User: The target is Bm12940, from Spiruromorpha: MIPITKVHVRKQTTDFLMSCSLPIENAFVSAKRVLGIKHELMRKEIILRRSAPSERLGLGIAIESDDNNNKVICVRIEQVDPYSIASRSGLQVGDRVWSVAGTDVHQCTRIQCLSLLQQPAMSVTMVVSRQNTLVSFSTV
The starting binder is a nanobody: QVQLVESGGGLVQPRGSLRLSCAASGFTSSINFLSWYRQAPGKEREMVSTINIKFDLTNYSDSVKGRFTISRDNAKNTVYLHMNSLKPEDTAVYYCNAFTPNGAPWGQGTQVTVSS

In silico complex, binder last:
């Protein structure tokens, strides 16, 4: 039996295009006409620790890739199971994933990204970004 | 400093089979994935299959799943692509790629032609 994490993979959909392709992360929200509201993205290092190589992490991801599956465009956390390794580690639905186990996901194809998450490693480090809207108001 | 040499391409009839080989040399201990890509005339290069070297985990694109199998020779840094039930749309130059922390070198490619 191969020790793997259950991973939900979706091709580009309208529901997740908003999370990755909308201007929340790359919009010019500092412009006055965008109402002066700013979104601050915080990069976080999250360490997922297993008790055994086959233990499930308890996360679901959405992977958006190009038409040829040669390049990942965006990876987002879509699901965090209650009482899971992912939940206890502080992952949240909507987090954008930048790296897994030291590998930049944007240098991967979709199936390489899946393989990184399927590794039966005892410790998996993820770098994610998270939107913190209220922090932007406190610094202006 | 990883070099890759593909071999085994050729002309094959539809529904036929073919085995490609990719031999890796140089600093092969740095390889995370060995992968097969293909590029058909007028199209962009696309991934076909990958194997995670450390864990022997295999993954396939949807277009080849169930027809192609990637395998590795445990004694050598050689991977194979076993292609079955070949179709004219599988006609392409097939490239091997090694994903390492320091870069992702390519082989020179091997032509596979499935006659219609």
């Amino acid at each position: 039996m191969i020790p793997i994490t259950k991973v939900h993979v979706r091709k580009q959909t309208t529901d997740f295009l908003m999370s990755c392709s909308l201007p929340i992360e790359n919009a010019f929200v500092s412009a006055k006409r965008v109402l002066g509201i700013k979104h601050e993205l915080m990069r976080k290092e999250i360490i997922l620790r297993r008790s055994a190589p086959s233990e499930r992490l308890g996360l679901g991801i959405a992977i958006e890739s190009d038409d040829n599956n040669n390049k990942v465009i965006c990876v987002r956390i879509e699901q965090v199971d209650p009482y899971s390794i992912a939940s206890r580690s502080g992952l949240q639905v909507g987090d954008r994933v930048w790296s897994v186990a030291g590998t930049d996901v944007h240098q991967c194809t979709r199936i390489q990204c899946l393989s990184l998450l399927q590794q039966p490693a005892m410790s998996v480090t993820m770098v994610v970004s998270r939107q913190n809207t209220l922090v932007s108001f406190s610094t202006v | 400093q990883v070099q890759l040499v593909e071999s085994g391409g050729g002309l094959v009839q539809p529904r036929g089979s073919l085995r490609l080989s990719c031999a890796a040399s140089g600093f092969t201990s740095s390889i995370n994935f060995l992968s097969w890509y293909r590029q058909a005339p007028g199209k962009e290069r696309e991934m076909v299959s990958t194997i995670n070297i450390k864990f022997d985990l295999t993954n396939y694109s949807d277009s080849v799943k169930g027809r192609f199998t990637i395998s590795r020779d445990n004694a050598k840094n050689t991977v194979y692509l076993h292609m079955n039930s070949l179709k004219p749309e599988d006609t392409a130059v097939y490239y091997c790629n090694a994903f390492t922390p320091n870069g992702a070198p390519w082989g020179q490619g091997t032509q596979v032609t499935v006659s219609s």
How does it sit on the target?

Advisor: It lies along a helical stretch and the adjoining loops. Numbering sequentially along each chain, the binder's Phe33 and Ser35 in CDR1, Thr50 in CDR2 and framework Met47 gather around the target's Gln112. Further CDR2 residues follow the helix toward the target's Pro120, while Phe99 in CDR3 rests against the target's Thr103, Gln107 and Cys108. All structures and outcomes here are computed predictions about the interface, not measurements.

User: The binder's Ser35 hydrogen-bonds to the target's Gln112. Is binding worse or better with serine 35 to threonine?

Advisor: Much worse, by prediction, and no reliable binding arrangement emerges. Threonine keeps the hydroxyl but adds a methyl group, which suggests there is little spare room here.

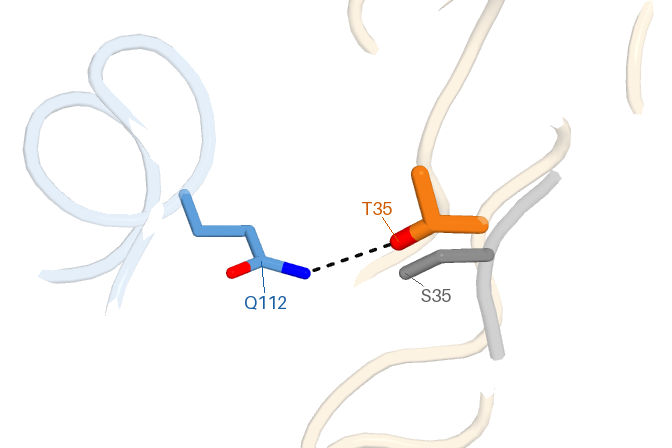
Serine 35 to threonine beside the target's Gln112, with the old side chain gray, the new one orange and target residues blue. Here and below, any dashes link polar atoms that lie close in one sampled model; the text counts only contacts that most of the models share.

User: Asn59, in the binder's CDR2, touches the target's Ile111 and hydrogen-bonds to its Gln118. Could asparagine 59 to glutamate weaken the interaction?

Advisor: Yes, it is predicted to weaken it, and the candidate's placement becomes uncertain. Glutamate loses the amide's hydrogen-bond donor and may bring a charge too close to the nonpolar isoleucine.

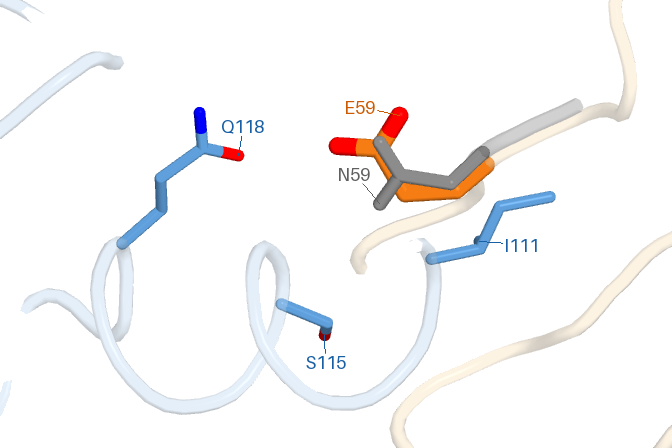
Asparagine 59 to glutamate, with the target's Ile111, Ser115 and Gln118.

User: The binder's Phe55, also in CDR2, lies against the target's Gln119 and Pro120. Tell me whether phenylalanine 55 to tyrosine gains or loses affinity.

Advisor: It gains predicted affinity and becomes the template, the design that further edits build on. The ring keeps the same partners, while in the framework Tyr37 loses touch with the target's Thr109 and Met47 loses a backbone hydrogen bond to its Asn70. These contacts don't explain the gain.

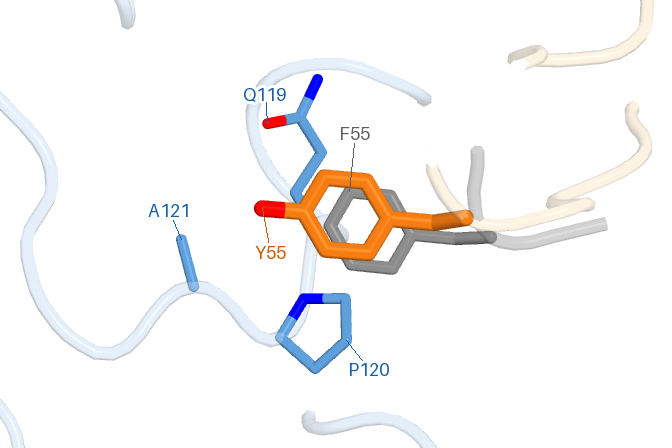
Phenylalanine 55 to tyrosine, with the target's Gln119, Pro120 and Ala121.

User: Tyr55 now covers that same glutamine and proline. Should tyrosine 55 to arginine be considered a gain-of-binding edit?

Advisor: No, the predicted loss is large, with no dependable model of the complex. An aromatic ring offers proline a flat surface, which a flexible, charged side chain probably cannot replace.

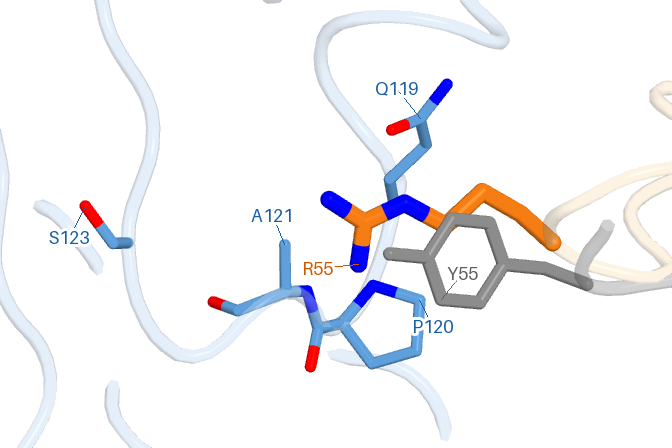
Tyrosine 55 to arginine, overlaid on the template's pose, with the target's Gln119, Pro120, Ala121 and Ser123.

User: Asn32, in the binder's CDR1, only grazes the target's Thr103. Is the interaction likely to be reinforced by asparagine 32 to arginine?

Advisor: Yes, it is predicted to be reinforced, and this candidate is the new template. Arg32 hydrogen-bonds to the target's Thr103 and the backbone of its Gly102, while the binder's Asn52 picks up a hydrogen bond to the target's Gln119. Arginine's length probably lets it reach a loop that asparagine can hardly engage.

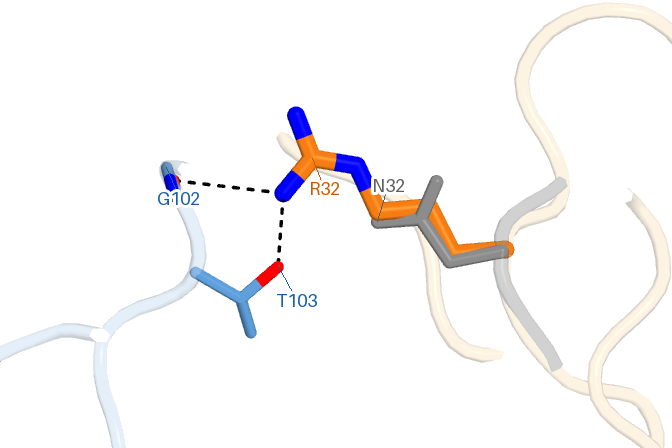
Asparagine 32 to arginine, with the target's Gly102 and Thr103.

User: The binder's Thr50 sits against the target's Ile111 and Gln112. Is threonine 50 to leucine favourable for binding?

Advisor: No, the prediction is unfavourable. Leucine keeps both partners, and the binder's Phe99 gains contact with Gln112. However, Ser35 loses its hydrogen bond to that glutamine, and Arg32 its bond to the target's Gly102 backbone. The extra bulk seems to disturb the surrounding polar contacts.

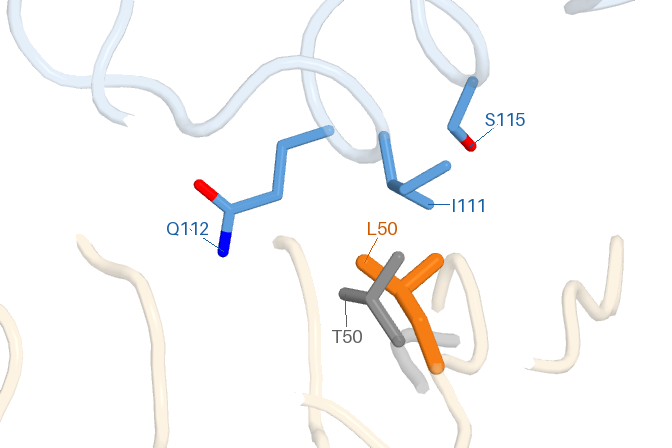
Threonine 50 to leucine, with the target's Ile111, Gln112 and Ser115.

User: The template still has Thr50 against that isoleucine and glutamine. Is binding worse or better with threonine 50 to tryptophan?

Advisor: Predicted binding is far worse, and the nanobody docks another way. Trp50 meets the target's Ser115, Leu116 and Gln119, hydrogen-bonding to the last. The ring is probably too big for the original space, so its new contacts come at the cost of the overall fit.

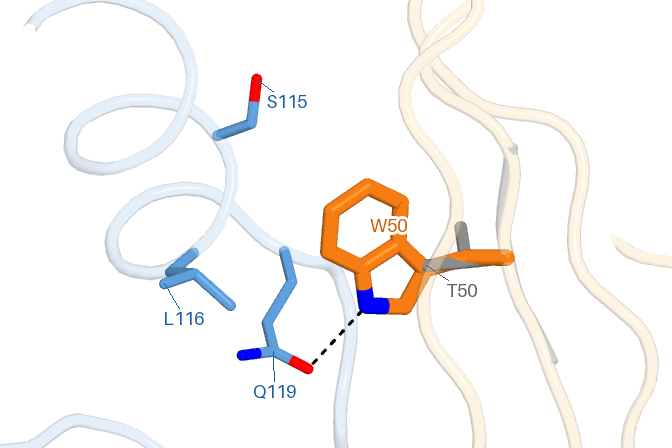
Threonine 50 to tryptophan, with the template overlaid on the candidate's pose and the target's Ser115, Leu116 and Gln119 drawn.

User: Asn52, in the binder's CDR2, hydrogen-bonds to the target's Ser115 and Gln119. Could asparagine 52 to serine weaken the interaction?

Advisor: Yes, weaker binding is expected. Ser52 gives up those bonds and just brushes Gln119, although the binder's Asn59 now bonds to Ser115. Serine appears too short to fill this position.

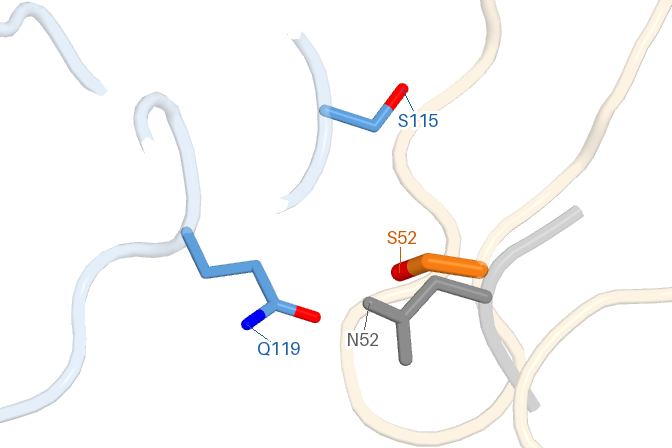
Asparagine 52 to serine, with the target's Ser115 and Gln119.

User: Starting again from Asn52 and those hydrogen bonds, tell me whether asparagine 52 to tyrosine gains or loses affinity.

Advisor: It loses a great deal of predicted affinity, and its position on the target is unresolved. A long, rigid ring would plausibly crowd the target's helix.

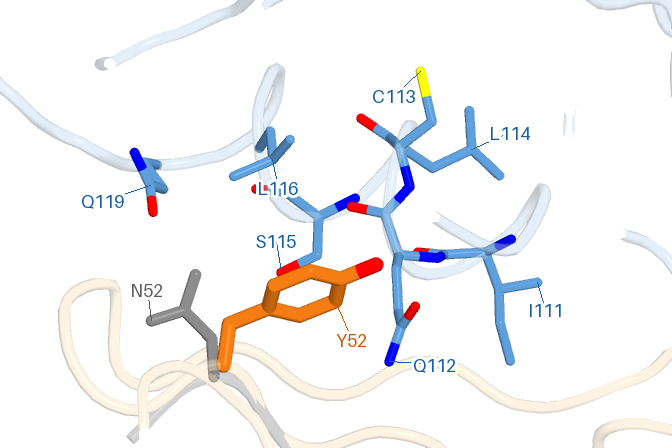
Asparagine 52 to tyrosine, overlaid on the template's pose, with target residues Ile111 through Leu116 and Gln119.

User: Back to the binder's Asn59, which touches the target's Ile111 and bonds to its Gln118. Should asparagine 59 to aspartate be considered a gain-of-binding edit?

Advisor: No, computed binding falls sharply, with no trustworthy placement. Aspartate is nearly the same shape as asparagine, so together with the glutamate result this points to the negative charge or the missing donor.

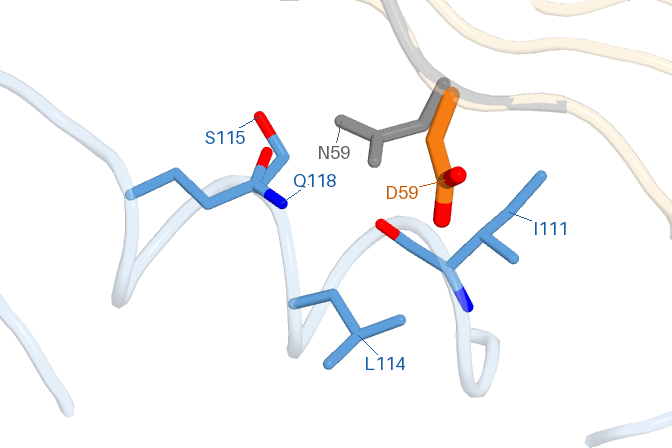
Asparagine 59 to aspartate, overlaid on the template's pose, with the target's Ile111, Leu114, Ser115 and Gln118.

User: The binder's Phe33 lies across the target's Gln112, Ser115 and Leu116. Is the interaction likely to be reinforced by phenylalanine 33 to glycine?

Advisor: No, it is predicted to be badly undermined, and no convincing complex emerges. Removing the side chain presumably uncovers this face of the helix, and glycine may also loosen CDR1.

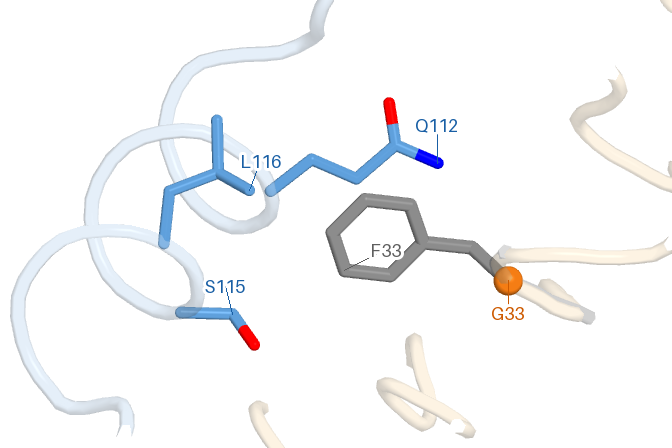
Phenylalanine 33 to glycine, overlaid on the template's pose, with the target's Gln112, Ser115 and Leu116.

User: With Phe33 still on that patch in the template, is phenylalanine 33 to isoleucine a favourable change?

Advisor: No, it is strongly unfavourable in the prediction, again without a reliable arrangement. Being hydrophobic is apparently not enough, as a shorter, branched side chain probably cannot cover what the flat ring does.

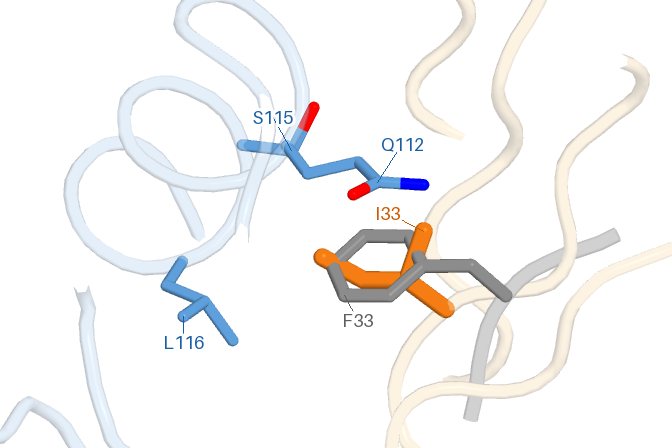
Phenylalanine 33 to isoleucine, with the target's Gln112, Ser115 and Leu116.

User: The template's Ser35 still hydrogen-bonds to the target's Gln112. Is binding worse or better with serine 35 to arginine?

Advisor: Far worse, as modelled, and where the candidate sits is unclear. Arginine can donate hydrogen bonds, but a site that seems too tight for threonine is unlikely to hold it.

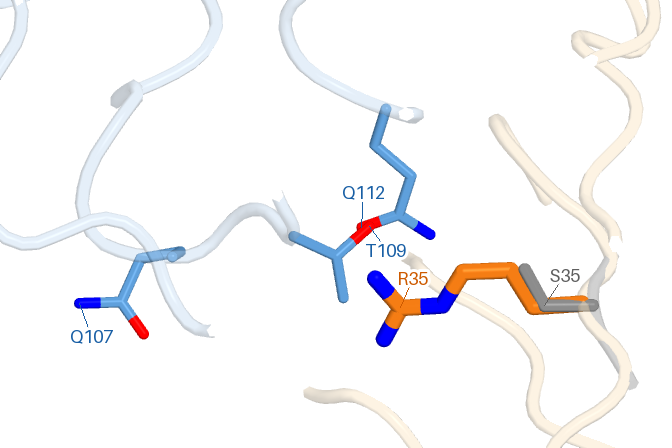
Serine 35 to arginine, overlaid on the template's pose, with the target's Gln107, Thr109 and Gln112.

User: The binder's Asn52 retains its bonds to the target's Ser115 and Gln119. Could asparagine 52 to leucine weaken the interaction?

Advisor: Unlikely; it is predicted to strengthen it, and this becomes the template. Leu52 nestles against Gln119, while the binder's Asn59 takes up a hydrogen bond to Ser115. That bond also appears with serine at 52, so it cannot explain the gain alone. Fit probably matters more than hydrogen bonding here: leucine is close to asparagine in size, whereas serine is smaller and tyrosine larger.

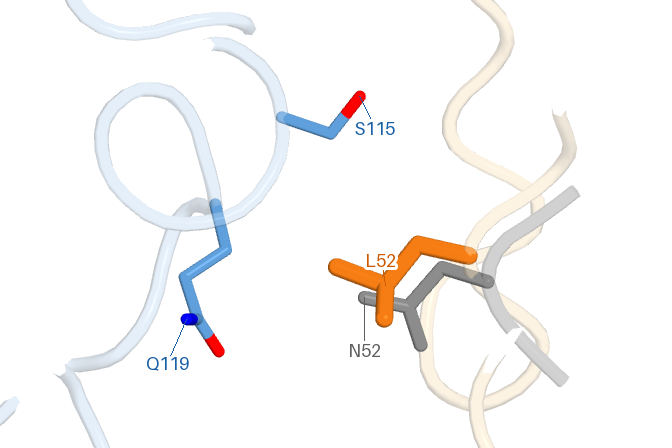
Asparagine 52 to leucine, with the target's Ser115 and Gln119.

User: In this template, Tyr55 touches the target's Gln119, Pro120 and Ala121. Tell me whether tyrosine 55 to phenylalanine gains or loses affinity.

Advisor: Neither; predicted affinity is about the same, so the template keeps tyrosine. Phenylalanine has the same partners, though the binder's Leu52 loses contact with Gln119. The ring seems to be what counts, and tyrosine's earlier advantage does not show in this background.

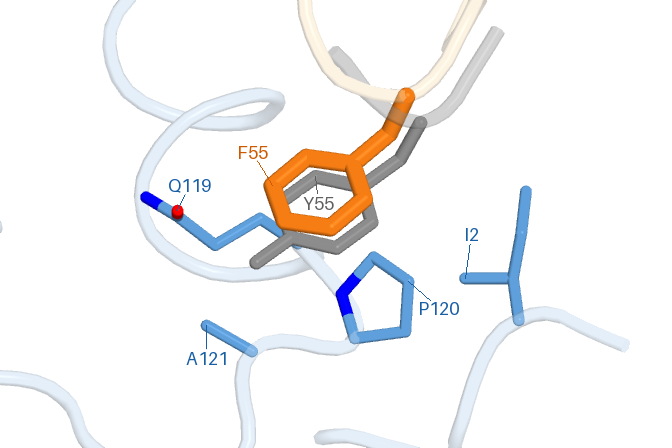
Tyrosine 55 to phenylalanine, with the target's Ile2, Gln119, Pro120 and Ala121.

User: Which design comes out best overall?

Advisor: The one combining phenylalanine 55 to tyrosine, asparagine 32 to arginine and asparagine 52 to leucine. It is predicted to bind far better than the starting design, with a confidently modelled interface.

Its sequence is: QVQLVESGGGLVQPRGSLRLSCAASGFTSSIRFLSWYRQAPGKEREMVSTILIKYDLTNYSDSVKGRFTISRDNAKNTVYLHMNSLKPEDTAVYYCNAFTPNGAPWGQGTQVTVSS

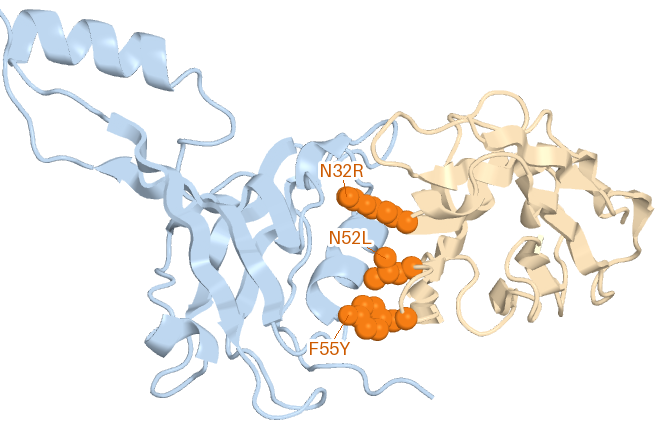
The whole final complex, with the target pale blue, the binder pale orange and side chains that differ from the start as orange spheres.

User: What does this target want from a binder?

Advisor: The predictions favour a close fit along the target's helix. On the binder, that means a phenylalanine ring at 33 over the target's Gln112, Ser115 and Leu116, a small serine at 35 bonding to Gln112, and a compact threonine at 50 beside Ile111. Position 59 suits a neutral amide that bonds to the target's Ser115 and Gln118. The binder's Met47, Leu57 and Phe99 also line the interface, though their alternatives are untested.

Toward the edges, the predictions favour arginine at 32 reaching the target's Gly102 and Thr103, a medium-sized leucine at 52 against its Gln119, and tyrosine or phenylalanine at 55 over its Pro120. They argue against added bulk at 35 or 50, losing the ring at 33 or 55, a very small or very large residue at 52, and negative charge at 59.